The starting design is a 75-residue helical minibinder that lies against its target, the chemotaxis protein CheW from Halanaerobium, mainly through helices 2 and 4. All poses and binding outcomes here come from structure prediction, and none has been measured.

Target: MNNKTSKEKQEKYIIFTLAGKQFGVHIKQTREILSSKELTLVPESPDYIAGLIDLRGMVVPVVDLQLRLNITQEANSQPENSGVIIIVELDDLTAGMMVEEVKEIKELHQEEIAELPKLAQKIDRKYIAGVGRTEGAELLMLLDLKQVLSAEEMNQLQHLDKNIVS

Starting design: EIEEIYKEFKKNPNRPEYILSDLFRYVLKYIADEDKKISKEDRKKVKEMLEYLAKKLNPNLSKAAKILLKYLEKQ

Structure prediction before any mutation:
Amino acid sequence: MNNKTSKEKQEKYIIFTLAGKQFGVHIKQTREILSSKELTLVPESPDYIAGLIDLRGMVVPVVDLQLRLNITQEANSQPENSGVIIIVELDDLTAGMMVEEVKEIKELHQEEIAELPKLAQKIDRKYIAGVGRTEGAELLMLLDLKQVLSAEEMNQLQHLDKNIVS
Amino acid sequence: EIEEIYKEFKKNPNRPEYILSDLFRYVLKYIADEDKKISKEDRKKVKEMLEYLAKKLNPNLSKAAKILLKYLEKQ
Repeated sequence: MNNKTSKEKQEKYIIFTLAGKQFGVHIKQTREILSSKELTLVPESPDYIAGLIDLRGMVVPVVDLQLRLNITQEANSQPENSGVIIIVELDDLTAGMMVEEVKEIKELHQEEIAELPKLAQKIDRKYIAGVGRTEGAELLMLLDLKQVLSAEEMNQLQHLDKNIVS
Repeated sequence: EIEEIYKEFKKNPNRPEYILSDLFRYVLKYIADEDKKISKEDRKKVKEMLEYLAKKLNPNLSKAAKILLKYLEKQ
């Protein structure tokens, strides 16, 4: 068996939190991390769109991941105004994701990534590309950005803003 | 690339969070490619900038800066 190569099968992920749960996105899809910014609201956008930001002259839509993934937060919790925005790229699309905090950059081998189990999970399986574990056996849900970011809606927001502003 | 970021950092900018954003873009390229290493000279400059930023930025951004510092020390 000319077998598995000794090549690296590890992938690197930025790990962040939403409502106390851990999520990851691939480091190759991540471009930068920004402070929370005052967003430009888009009245006719989907509810999961927090708004738009100007990133070095480019209009970038920002996704509220808690709303996008339908994650329930504790009743006495309010969004921290000190959260962060992770800027990601998928194909030609650039978008931001509002998250609570960035925790670490983690290496996961392919063997450590499993399919989302059919347990009673609240998050829609289409948004999850795979599942890993952190130290302490907490579940780490790896996002499928293609599903999360709906490229058609994001592109429409970028074009709509140009027409409104001009 | 790192020299441009360092020059901007030395000007003592009003918005230091922009320096952190530039450092993330720079360092993430090396994190994503196992075959690339940041030179020892550049690593010193990046470390200096990140240490300063970790002290100056709000807690969440300071934590993000420390994440990059931890990665640099690993290598």

The site consists mostly of strands. On binder helix 2, Phe24 rests on target Ile33, Leu28 on target Ile27, Thr30 and Arg31, and Ile31 on target Lys12, Ile27 and Ile105. On helix 4, Ile67 lies along the target strand at Val102 to Ile105. Binder Glu34 and Lys63 form salt bridges with target Lys12 and Glu101, respectively. Each variant changes the binder and is compared with the template, the best design so far.

## Variant 1: positions 25, 34 and 61

With Arg25→Gln, Glu34→Asp and Leu61→Ile, the design ranks worse. Gln25 replaces a like-charge approach to target Arg56 with a hydrogen bond, Asp34 keeps the bridge to target Lys12, and Ile61 only grazes target Ser35. Binder Asn60 loses a hydrogen bond to the target's Glu100 backbone. No single change can be blamed.

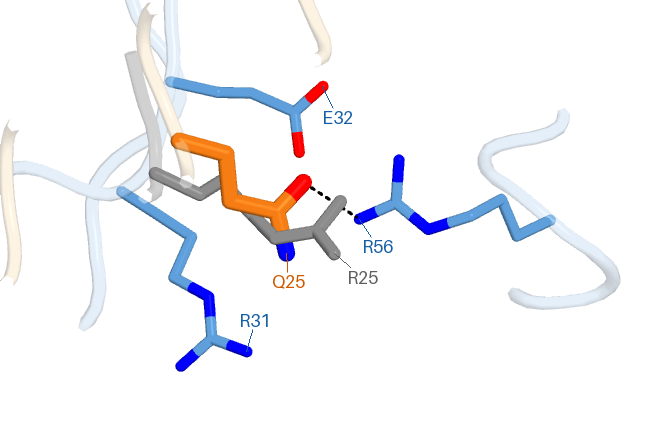
Arg25→Gln beside target Arg31, Glu32 and Arg56, with the old side chain gray, the new one orange and target residues blue. The close-ups each come from a single predicted structure, whose polar contacts are dashed; the description keeps to bonds found in a majority of the models.

## Variant 2: positions 25, 28 and 32

Arg25→Val, Leu28→Asn and Ala32→Met together score far below the template. The prediction cannot place this binder reliably, so its contacts are unknown. Losing leucine's nonpolar contact with target Ile27, Thr30 and Arg31 is one possible cause.

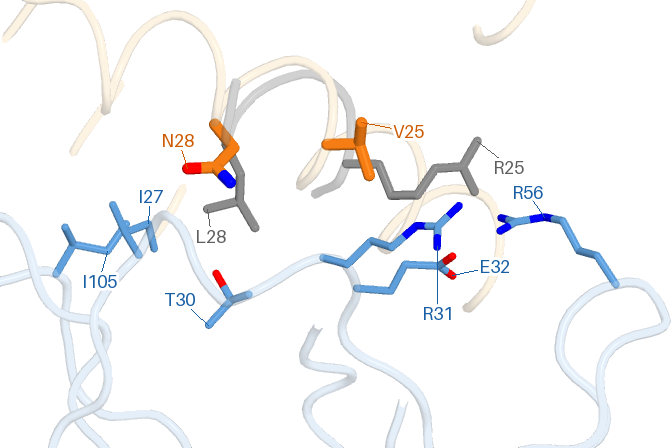
Leu28→Asn and Arg25→Val near target Ile27, Thr30, Arg31, Glu32 and Arg56.

## Variant 3: positions 18, 28 and 61

Tyr18→Phe, Leu28→Gln and Leu61→Ile leave computed binding about level, and the template stays. Gln28 still lies against target Ile27 and Thr30 and hydrogen-bonds to their backbone, which may compensate for its polarity. Binder Phe24 gains contacts while Asn60 loses hydrogen bonds. Position 18 stays off the interface, and Ile61 keeps the contact with target Ser35.

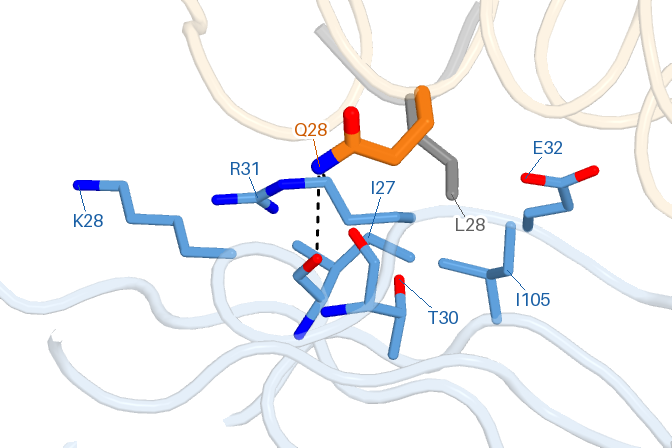
Leu28→Gln among target Ile27, Thr30, Arg31 and Glu32.

## Variant 4: position 22

Asp22→Gln ranks about the same and is not kept. Aspartate has no stable contact and glutamine merely brushes target Arg56, so this position seems peripheral.

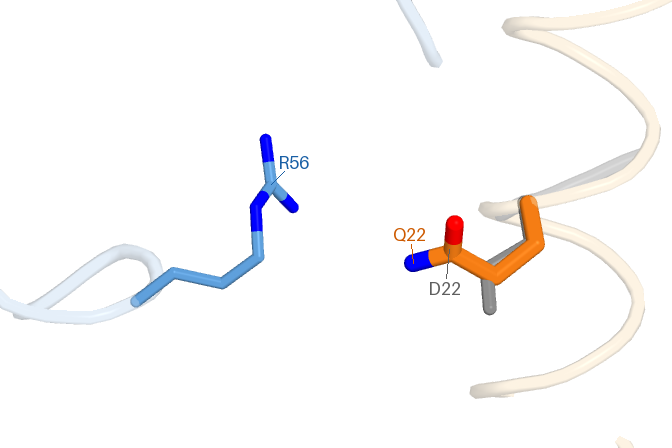
Asp22→Gln near target Arg56.

## Variant 5: position 65

Ala65→Gly scores roughly level with the template, which stays. Neither residue engages the target. Glycine generally destabilizes helices, but here contacts shift elsewhere without a clear net cost.

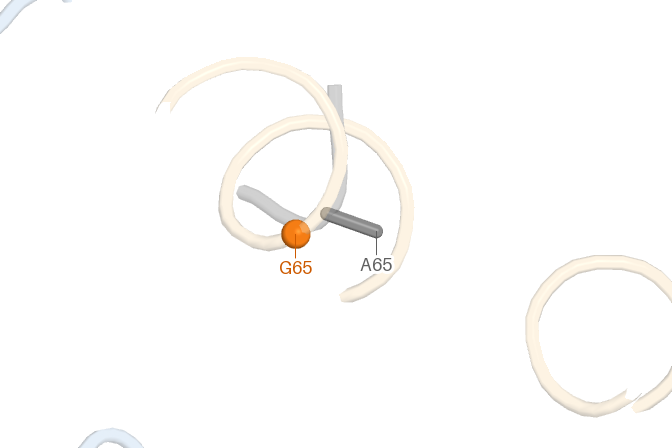
Ala65→Gly, with no target residue close enough to be drawn.

## Variant 6: position 67

Ile67→His is predicted to bind worse. Isoleucine spans target Val102 to Ile105, whereas histidine contacts only Lys103, hydrogen-bonding to its backbone. A flat, polar ring probably fits this stretch less well than a branched aliphatic group.

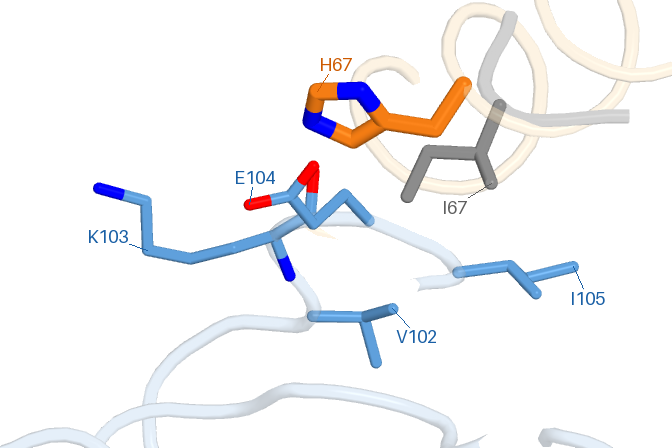
Ile67→His beside target Val102, Lys103, Glu104 and Ile105.

## Variant 7: positions 28, 32 and 68

Computed binding goes down sharply with Leu28→Tyr, Ala32→Asp and Leu68→Asp. No dependable pose emerges. Tyrosine may crowd leucine's site by target Ile27, and either aspartate could disturb its helix, but these effects cannot be separated.

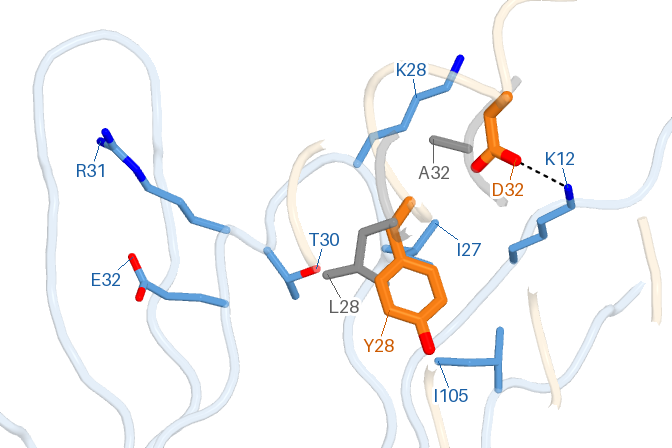
Leu28→Tyr and Ala32→Asp near target Ile27, Lys28, Thr30 and Arg31.

## Variant 8: positions 17, 21 and 71

The combination of Glu17→Tyr, Ser21→Lys and Tyr71→Asp scores below the template. Tyr17 reaches target Ser35 and Glu38, Lys21 trades serine's hydrogen bond to target Glu32 for a salt bridge with Glu38, and Asp71 pairs with target Lys12. However, binder Leu28 leaves target Ile27 and Thr30, and binder Ile31 loses its backbone hydrogen bond to Lys12. The new contacts may come at the expense of helix 2's seating.

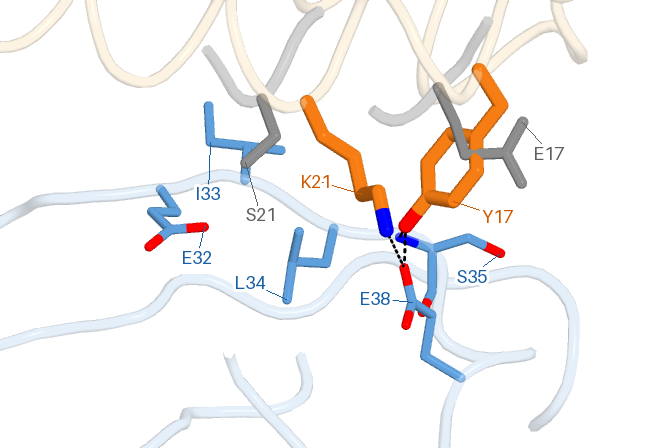
Ser21→Lys and Glu17→Tyr near target Glu32, Leu34, Ser35 and Glu38.

## Variant 9: position 67

Ile67→Val is predicted to bind better and becomes the template. Valine covers the same target stretch, Val102 to Ile105, with one carbon fewer. Binder Arg25 gains a salt bridge to target Glu32, and binder Tyr71 hydrogen-bonds to target Lys12 as Glu34 lets go of it. The smaller branched side chain may let the helices settle more comfortably.

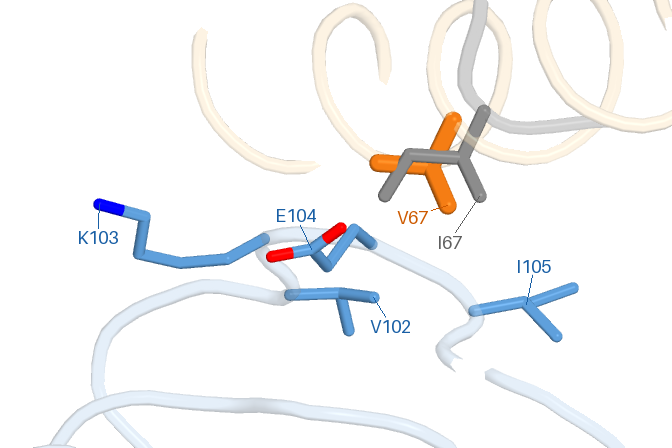
Ile67→Val against target Val102, Lys103, Glu104 and Ile105.

## Variant 10: position 68

Leu68→Tyr ranks far worse. Tyrosine presses against target Ile105, which leucine only skims, and binder Ile31 loses its packing against target Lys12. Other contacts are gained, so the contacts do not explain so large a drop; the ring may strain the binder's own packing.

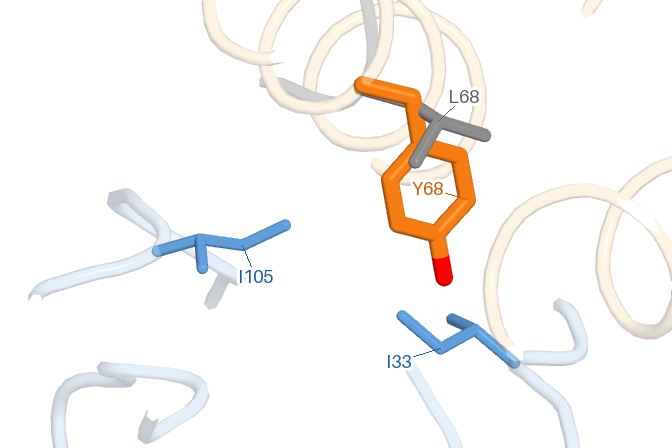
Leu68→Tyr near target Ile33 and Ile105.

## Variant 11: position 18

Tyr18→Lys makes little difference to computed binding and is not kept. Like tyrosine and phenylalanine, lysine finds no lasting target partner here.

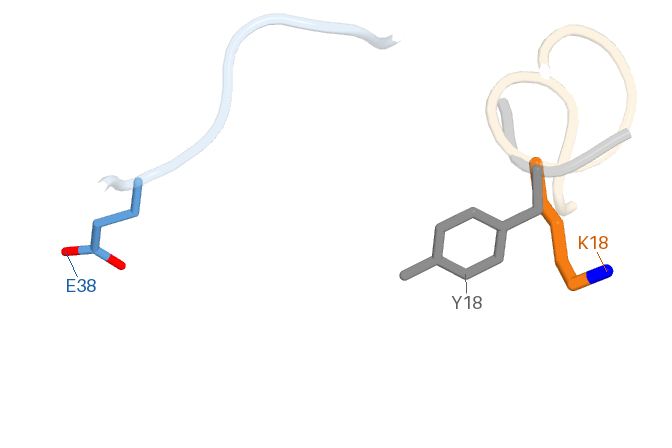
Tyr18→Lys near target Glu38.

## Variant 12: positions 17, 25 and 61

Glu17→Tyr, Arg25→Glu and Leu61→His rank alongside the template, which stays. Tyr17 leans on target Ser35, and His61 extends leucine's contacts to target Ile33 and Leu34, hydrogen-bonding to the latter's backbone. Glu25 gives up the bridge to target Glu32 and lies against Arg31, while binder Leu28 loses target Thr30 and Arg31. Gains and losses appear to cancel.

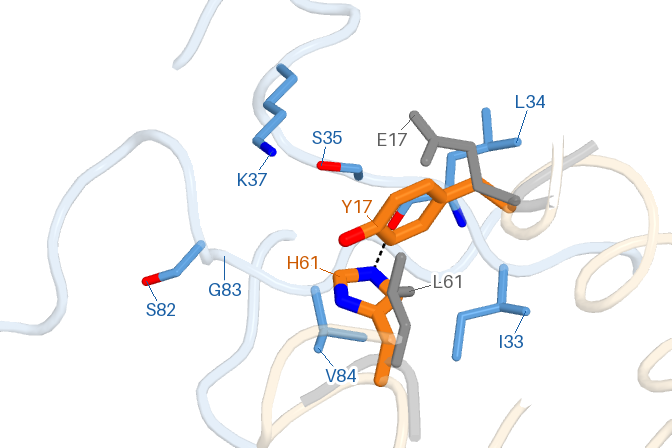
Leu61→His and Glu17→Tyr near target Ile33, Leu34, Ser35 and Val84.

## Variant 13: position 28

Leu28→Glu is predicted to bind far worse. No trustworthy pose is found, and here position 28 alone is responsible. The similarly sized glutamine is tolerated in variant 3, which suggests that the trouble is burying a negative charge beside target Ile27 and Thr30.

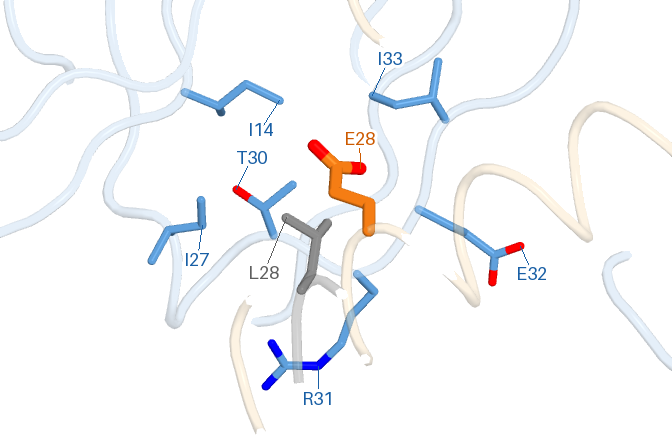
Leu28→Glu laid onto the template's pose, among target Ile27, Thr30, Arg31 and Glu32.

## Variant 14: position 63

With Lys63→Arg, the ranking is essentially unchanged and the template stays. Both long, positive side chains lie against target Glu101 and form a salt bridge with it.

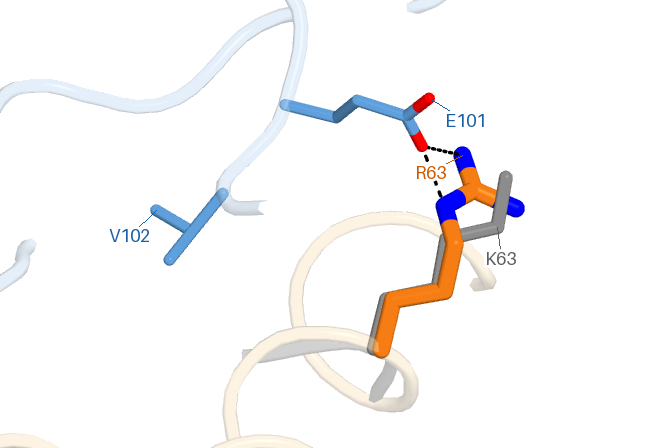
Lys63→Arg beside target Glu101 and Val102.

## Variant 15: positions 28, 34 and 71

Leu28→Asp, Glu34→Tyr and Tyr71→Glu score far below the template. Asp28 still touches target Ile27 and hydrogen-bonds to Thr30, but loses Arg31. Tyr34 reaches target Lys12 and Glu107, while Glu71 keeps target Ile105 but drops the hydrogen bond to Lys12. An acid at 28 is the likeliest cause given variant 13, though it is not isolated here.

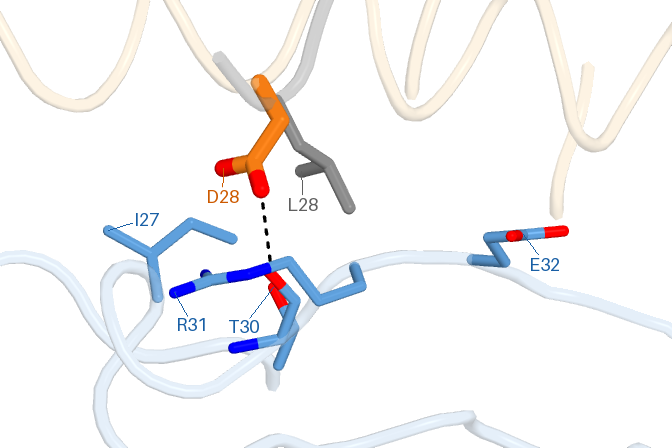
Leu28→Asp among target Ile27, Thr30, Arg31 and Glu32.

## Variant 16: positions 24, 61 and 63

Computed binding goes up with Phe24→Trp, Leu61→Ile and Lys63→Asn, and all three enter the template. Phenylalanine reaches only target Ile33, whereas the larger tryptophan also covers Val102 and Ile105. Ile61 draws back from target Ser35 and Val84, Asn63 holds target Glu101 by a hydrogen bond instead of a salt bridge, and binder Asn60 shifts to target Ser35 and Gly83. Fuller coverage of the nonpolar patch is a plausible reason, but no variant tests tryptophan alone.

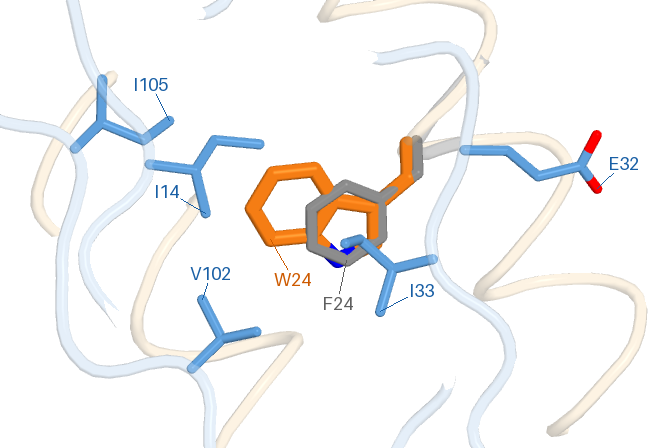
Phe24→Trp near target Ile14, Ile33, Val102 and Ile105.

## Variant 17: positions 20, 34 and 64

Leu20→Asn, Glu34→Asp and Ala64→Leu rank worse than the template. Asn20 loses a faint contact with target Ser35, and Asp34 forms a bridge to target Lys12. Leu64 newly contacts target Ile33 and Val102, while binder Trp24 loses Val102 and Ile105, so the two may be competing for one patch.

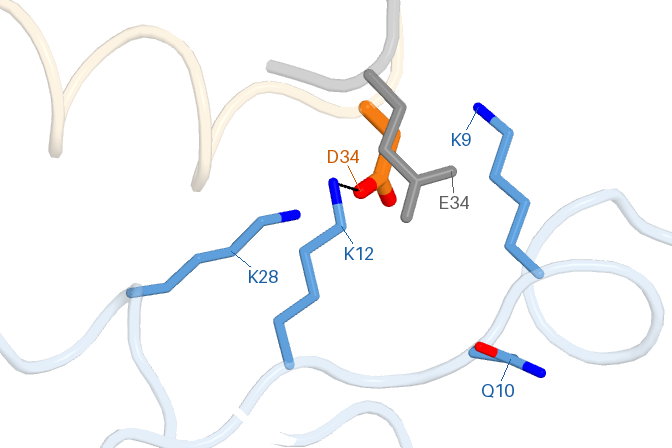
Glu34→Asp near target Lys9, Gln10, Lys12 and Lys28.

## What the target asks of a binder

The best design is variant 16, which carries Phe24→Trp, Leu61→Ile, Lys63→Asn and Ile67→Val. It ranks far better than the start, and its interface is predicted with confidence.

Final design: EIEEIYKEFKKNPNRPEYILSDLWRYVLKYIADEDKKISKEDRKKVKEMLEYLAKKLNPNISNAAKVLLKYLEKQ

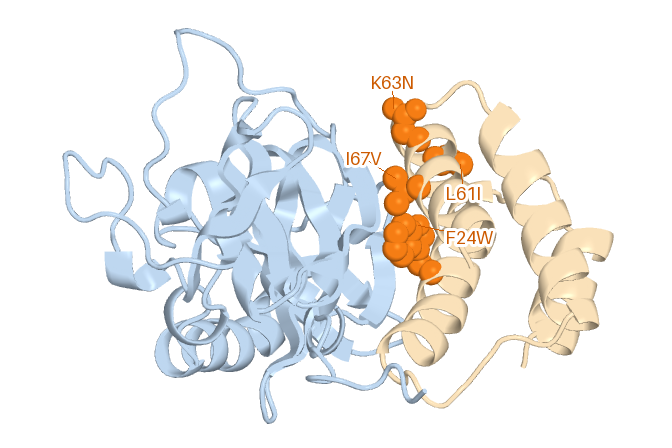
The final complex, with the target pale blue, the binder pale orange and side chains that differ from the start as orange spheres.

The predictions favor a nonpolar center carried by binder positions 24, 28, 31 and 67. The best design places a large aromatic at 24, over target Ile33, Val102 and Ile105. Position 28 suits leucine against target Ile27, Thr30 and Arg31, with neutral glutamine tolerated in one combination. Ile31, never varied, lies against target Lys12 and Ile27. Position 67 prefers a small branched side chain along the target strand, with valine ahead of isoleucine and histidine behind both.

Around this center, binder Arg25 pairs with target Glu32, Asn60 hydrogen-bonds to the target backbone at Ser35 and Gly83, and Tyr71 rests on target Ile105. Position 63 needs no charge in the best design, where asparagine meets target Glu101. Positions 18, 22 and 65 appear indifferent to the changes tried.

The predictions argue against an acid at 28, histidine at 67 and tyrosine at 68, and more tentatively against bulk at 64 beside Trp24. Extra polar contacts at the rim bring no computed gain in the variants where the central packing slips.